Fitting a minibinder to a Streptomyces PE domain

How do you hold on to a long, mostly helical surface where greasy side chains lie right beside charged and polar ones? Covering hydrocarbon can pay, but taking a polar group away from water has a price. That is the problem posed by our target, a PE domain-containing protein from Streptomyces.

Here is the target sequence: MANEYAVTQDALTRFSKTAQERADRLREIRAALGAHSPRADAFGKLPEAEQTSQDYLERVDATLENLGFAADQQEQIGEFIEMTARSYQETEEHTGDQIRTIAAQSRGTI

We start from an 84-residue minibinder that lays two helices along it: DETIEQLKAVLEILEQIFDTADSMMDDAEDLDEILKMLGVDDDPIKEPLKEVYDEAETLHDDAREFRKIVRKAIKILEKEEKRA

Structure prediction before any mutation:
Amino acid sequence: MANEYAVTQDALTRFSKTAQERADRLREIRAALGAHSPRADAFGKLPEAEQTSQDYLERVDATLENLGFAADQQEQIGEFIEMTARSYQETEEHTGDQIRTIAAQSRGTI
Amino acid sequence: DETIEQLKAVLEILEQIFDTADSMMDDAEDLDEILKMLGVDDDPIKEPLKEVYDEAETLHDDAREFRKIVRKAIKILEKEEKRA
Repeated sequence: MANEYAVTQDALTRFSKTAQERADRLREIRAALGAHSPRADAFGKLPEAEQTSQDYLERVDATLENLGFAADQQEQIGEFIEMTARSYQETEEHTGDQIRTIAAQSRGTI
Repeated sequence: DETIEQLKAVLEILEQIFDTADSMMDDAEDLDEILKMLGVDDDPIKEPLKEVYDEAETLHDDAREFRKIVRKAIKILEKEEKRA
């Protein structure tokens, strides 16, 4: 019961931290990808080079957008998990305080 | 060639995307399993967790298609070098 809540709070805190670190990692990957964007004419002049250049530019734009979205999502889920973990901790502490108060009152009535 | 080297760097970046997407899916699955063991299957976090898993699959699939294009681009440029 209480040990399960403590293990769960610890797990939630780790997931929150990992998600926030992953958001930073995704933004780093996005920046690295943006820095390695060859020019459209770098693929040569063969007919298949023109189609491949267009496909590349469209895909890099889509990938940069998806990386940004995933980074924001990881940051948001990390904050959500952190709030959830704090809510469980506050509930556990409040319940523990009520039990200690009741036990102290009972002890005093002997 | 500088362009080929840039495209090879992109292939390495795509591997980082694969690894990160896999970790997103793993974490979403692990947290979902913890919620199941606690009997809290209706927690409000379940839907955002599914959305994370779905985005990780999108990232992975998109990176796979991007890799095909990058490999094709490298082959085109290597063909150009041989003709020169």

Every structure and every effect on binding here is a computer prediction, and none is measured. Each swap is made in the binder, on the best design so far.

We begin with D27N+A73V, which may render the binder far less potent than the starting design. In the first helix, D27 lies against the target's F15 and forms a salt bridge with its R22. In the second, A73 touches the target's F43. The mutant has no reliable pose. Losing the charge could hurt, as could a branched valine in a helix, but we cannot separate the two.

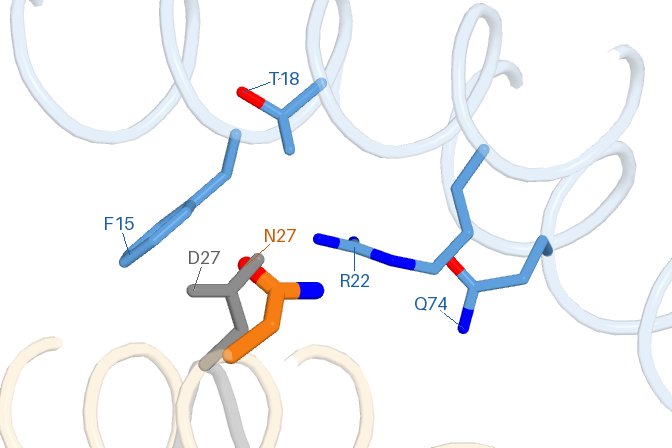
D27N beside the target's F15, T18, R22 and Q74, with the old side chain gray, the new one orange and target residues blue. Dashes in these pictures mark polar contacts in a single prediction; the description keeps to bonds found in a majority of the models.

With A73L, interaction with the target is predicted to be favoured. Where alanine reaches only the target's F43, leucine also reaches T52, S53 and Y56, and the binder's neighbouring K72 now meets T52. Leucine probably fills space that a methyl group leaves empty. We carry A73L forward.

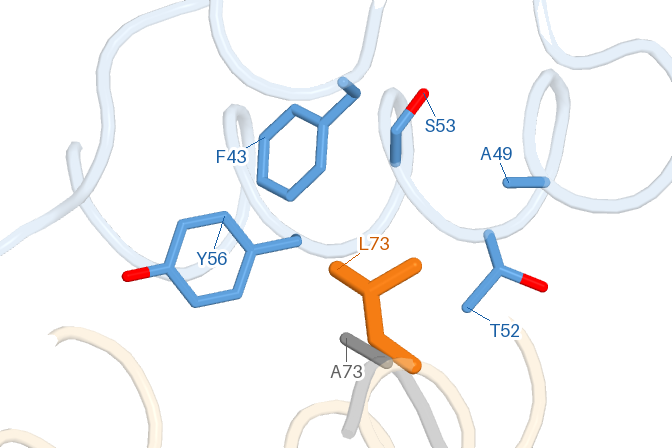
A73L among the target's F43, A49, T52, S53 and Y56.

Now take Q6R, where the modelled hold on the target is looser. In the first helix, Q6 rests on the target's P38. Arginine keeps that contact and adds hydrogen bonds to the backbone of the target's A35 and H36, while the binder's I69 loses the target's R59. The contacts do not clearly explain the decline, but extra hydrogen bonds evidently guarantee nothing.

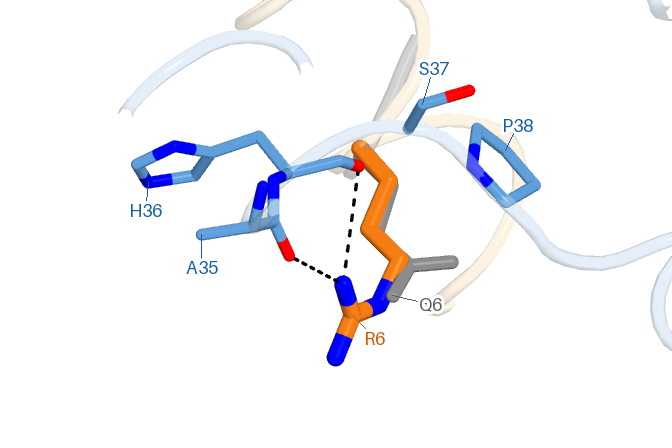
Q6R near the target's A35, H36, S37 and P38.

The predicted affinity of F66Y comes out far behind the best design so far. In the second helix, F66 nestles among the target's L33, Y56, R59, V60 and T63. Tyrosine keeps them all and hydrogen bonds to the target's S37. My inference is that the hydroxyl crowds this largely nonpolar spot, or gives up more in leaving water than the bond repays.

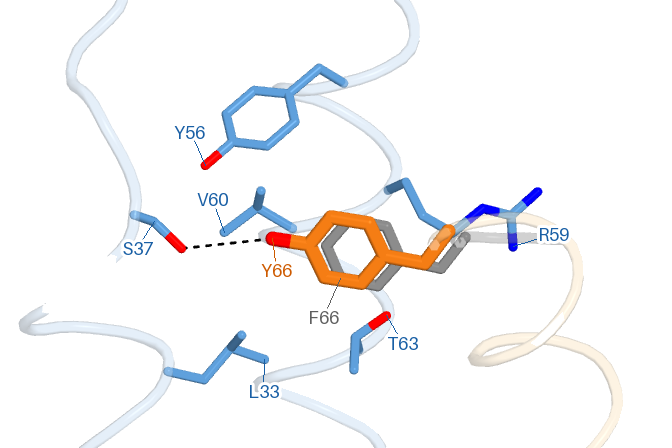
F66Y with the target's L33, S37, Y56, R59, V60 and T63.

For L73K, the prediction is a large loss of affinity. Lysine still touches the target's F43 and T52, but gives up S53 and Y56, and the binder's I76 loses the target's A49. A slender, charged side chain seems a poor substitute for leucine between these aromatic rings.

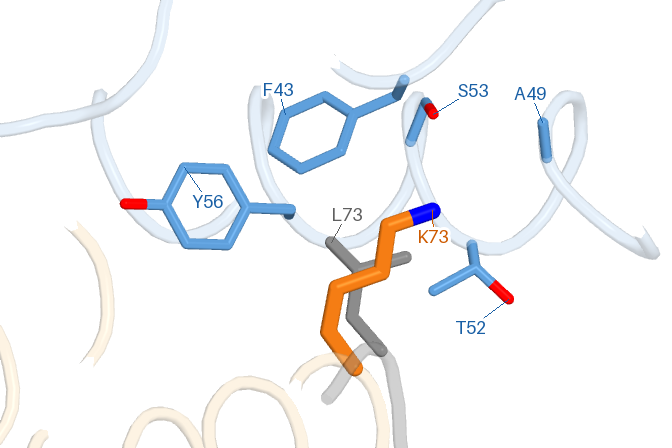
L73K among the target's F43, A49, T52, S53 and Y56.

L59A may make the binder less potent. Midway along the second helix, L59 covers the target's N66 and A70, whereas alanine makes no lasting contact. Farther off, the binder's D43 loses its hydrogen bond to the target's Y88. Alanine is probably too short to bridge the gap.

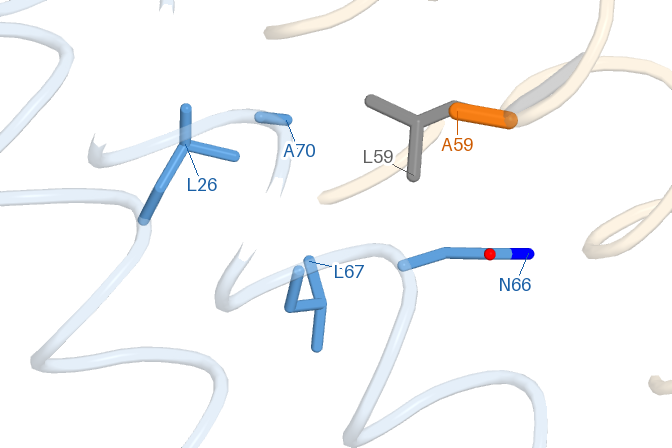
L59A facing the target's L26, N66, L67 and A70.

Under L73H, the interaction is expected to be strongly disfavoured. Leucine sits against the target's F43, T52, S53 and Y56, but with histidine the complex cannot be placed with any certainty. Taken with lysine, this suggests that bulk here needs to be nonpolar and suitably shaped.

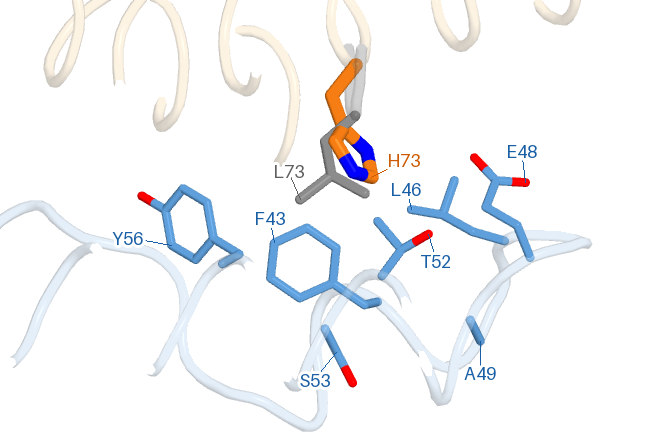
L73H near the target's F43, T52, S53 and Y56.

Next comes L38N+F66L, and the computed hold is tighter. Near the end of the first helix, L38 touches the target's T8 and Y88; asparagine instead hydrogen bonds to T8. Leucine at binder position 66 lets go of the target's L33 but keeps Y56, R59, V60 and T63. Elsewhere, the binder's L31 and P48 pick up the target's L12 and I77, respectively. A smaller side chain at 66 may let the helices settle, but neither swap can claim the credit alone. Both go forward.

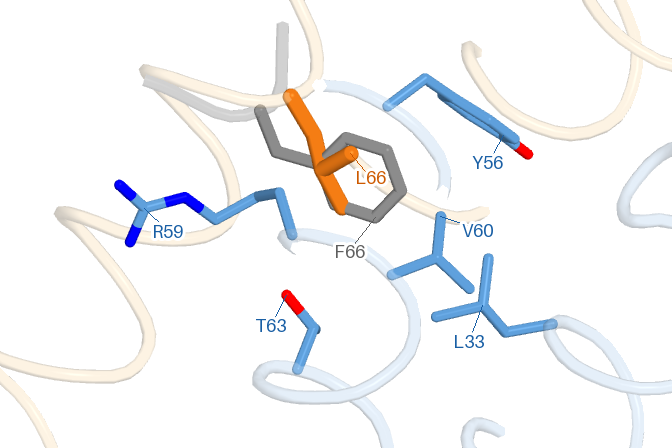
F66L with the target's L33, Y56, R59, V60 and T63.

The modelled affinity of E55M comes out ahead. In the second helix, glutamate and methionine touch the same target residues, F69, A70 and Q73. The likely difference is chemical: an uncharged, flexible side chain suits a ring and a methyl group better than a carboxylate does. Distant contacts shift too, with the binder's T3 gaining a hydrogen bond to the backbone of the target's A42, and its D30 and I34 leaving the target's F15. We keep E55M.

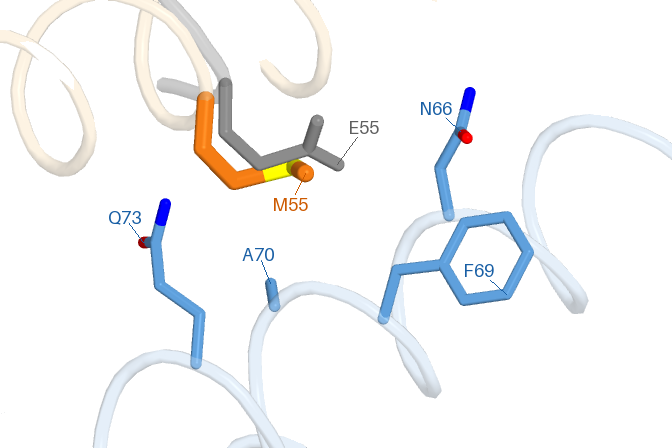
E55M against the target's N66, F69, A70 and Q73.

For I17Q+I76Q, we have a predicted loss of affinity. In the first helix, I17 meets the target's I29 and L67; in the second, I76 meets its E48 and A49. The mutant adopts a different pose, with Q17 hydrogen bonding to the target's Q73, Q74 and A70 backbone, and Q76 finding no stable partner. Removing hydrophobic surface may unseat the binder, though we cannot say which swap matters more.

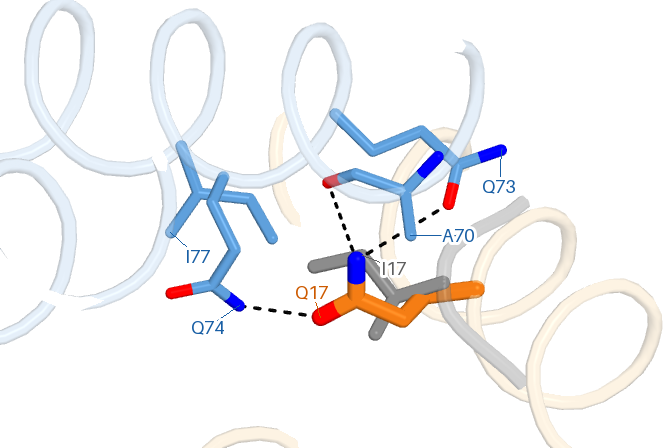
I17Q with the target's A70, Q73, Q74 and I77, the old binder laid onto the new pose.

E51D may leave the binder about equally potent. Both versions of this second-helix residue form a backbone hydrogen bond with the target's Q73, which plausibly makes side-chain length unimportant. The binder's T3 loses its bond to the target's A42, at little apparent cost. We stay with glutamate.

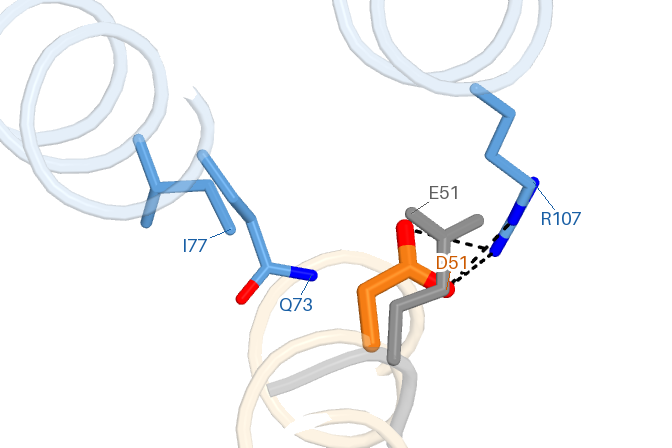
E51D near the target's Q73, I77 and R107.

With I13K, the interaction is predicted to be disfavoured. In the first helix, I13 lies against the target's A32, L33 and H36, and so does lysine. The contacts alone do not explain this, but I suspect the cost of bringing a charge to a mostly nonpolar patch with no acidic partner.

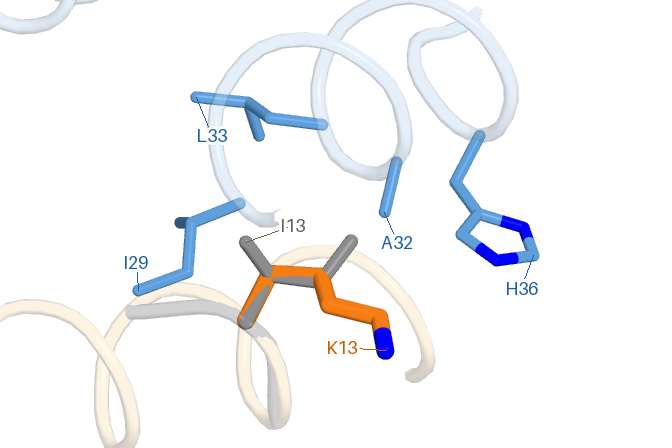
I13K beside the target's I29, A32, L33 and H36.

Make S23L+P48K, and the computed hold is neither appreciably tighter nor looser. In the first helix, leucine trades serine's hydrogen bond to the target's R22 for simple contact. Early in the second, lysine touches the target's I77 and F80, just as proline does. Other contacts come and go around them. Both swaps may be harmless, or they may cancel; neither is kept.

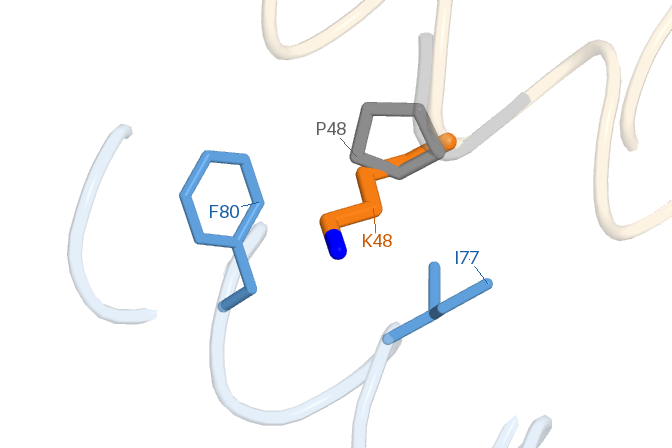
P48K beside the target's I77 and F80.

The expected affinity of A28S comes out about even. Alanine in this first-helix position only grazes the target's F15, and serine does the same. There is presumably too little contact for a hydroxyl to matter, and alanine stays.

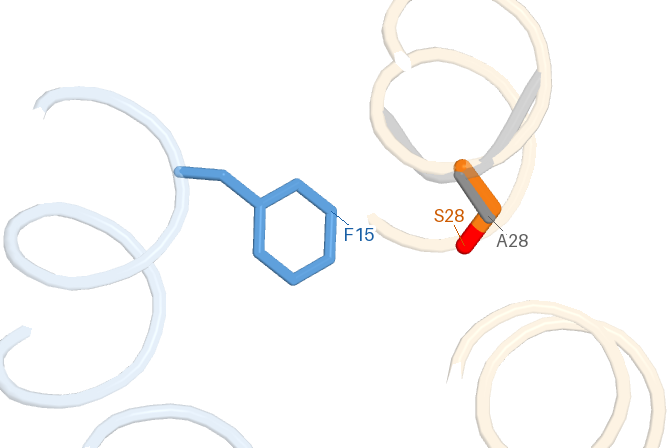
A28S near the target's F15.

For E65F, the prediction is essentially no change in affinity. Glutamate and phenylalanine both lean from the second helix onto the target's R59, while the binder's I69 loses that arginine in the mutant. An acid or an aromatic ring can each suit arginine, which may explain the tie. We do not take it forward.

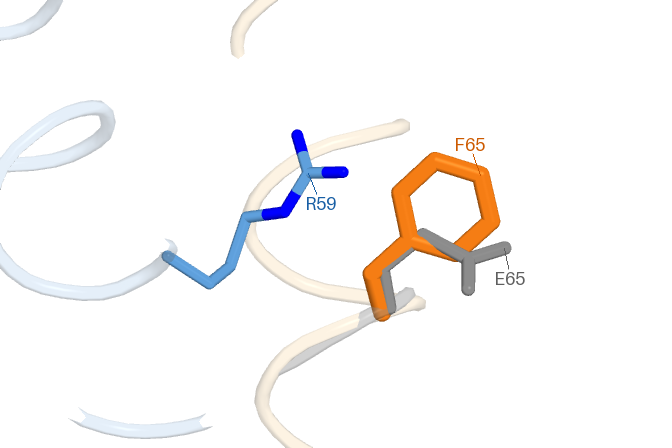
E65F beside the target's R59.

V70L may leave potency about where it is. Valine and leucine both reach from the second helix to the target's Y56, and the binder's V10 gains the target's H36 and S37. Either hydrophobic side chain appears to serve, so valine remains.

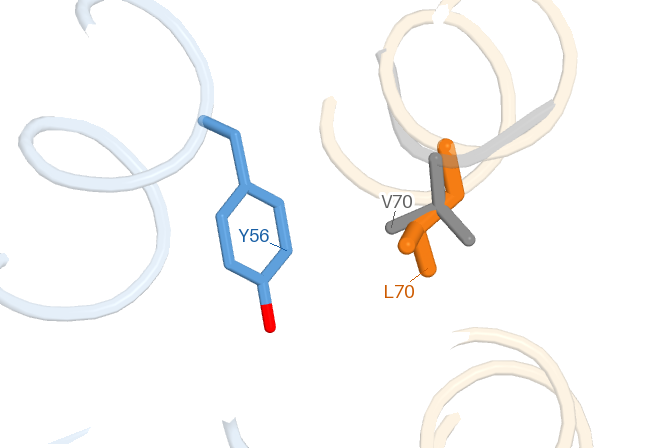
V70L against the target's Y56.

The best design overall carries L38N+E55M+F66L+A73L, and is predicted to bind far better than the start, with a confidently modelled interface.

Here is its sequence: DETIEQLKAVLEILEQIFDTADSMMDDAEDLDEILKMNGVDDDPIKEPLKEVYDMAETLHDDARELRKIVRKLIKILEKEEKRA

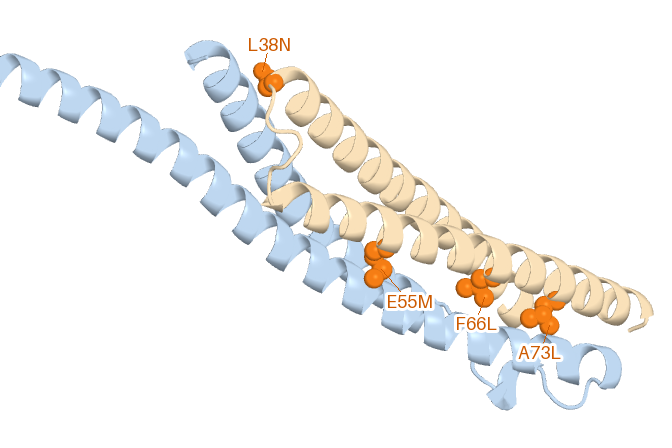
The whole final complex, with the target pale blue, the binder pale orange and side chains that differ from the start as orange spheres.

So what does this target want? The predictions favour nonpolar side chains along the binder's second helix: leucine at 73 between the target's F43 and Y56, leucine at 59 across its N66 and A70, and methionine at 55 against its F69. On the first helix, they favour isoleucine at 13, by the target's L33. Leucine at 66 and asparagine at 38 are supported only as a pair. Keeping the binder's I17, I76 and salt-bridging D27 looks prudent, although none is tested alone. Binder positions 28, 51, 65 and 70 tolerate the swaps tried.

The predictions argue against lysine at 13 or 73, histidine at 73, alanine at 59, tyrosine at 66 and arginine at 6. Above all, they favour covering the target's greasy patches with hydrophobic side chains of fitting size, and caution against judging a swap by the hydrogen bonds it adds.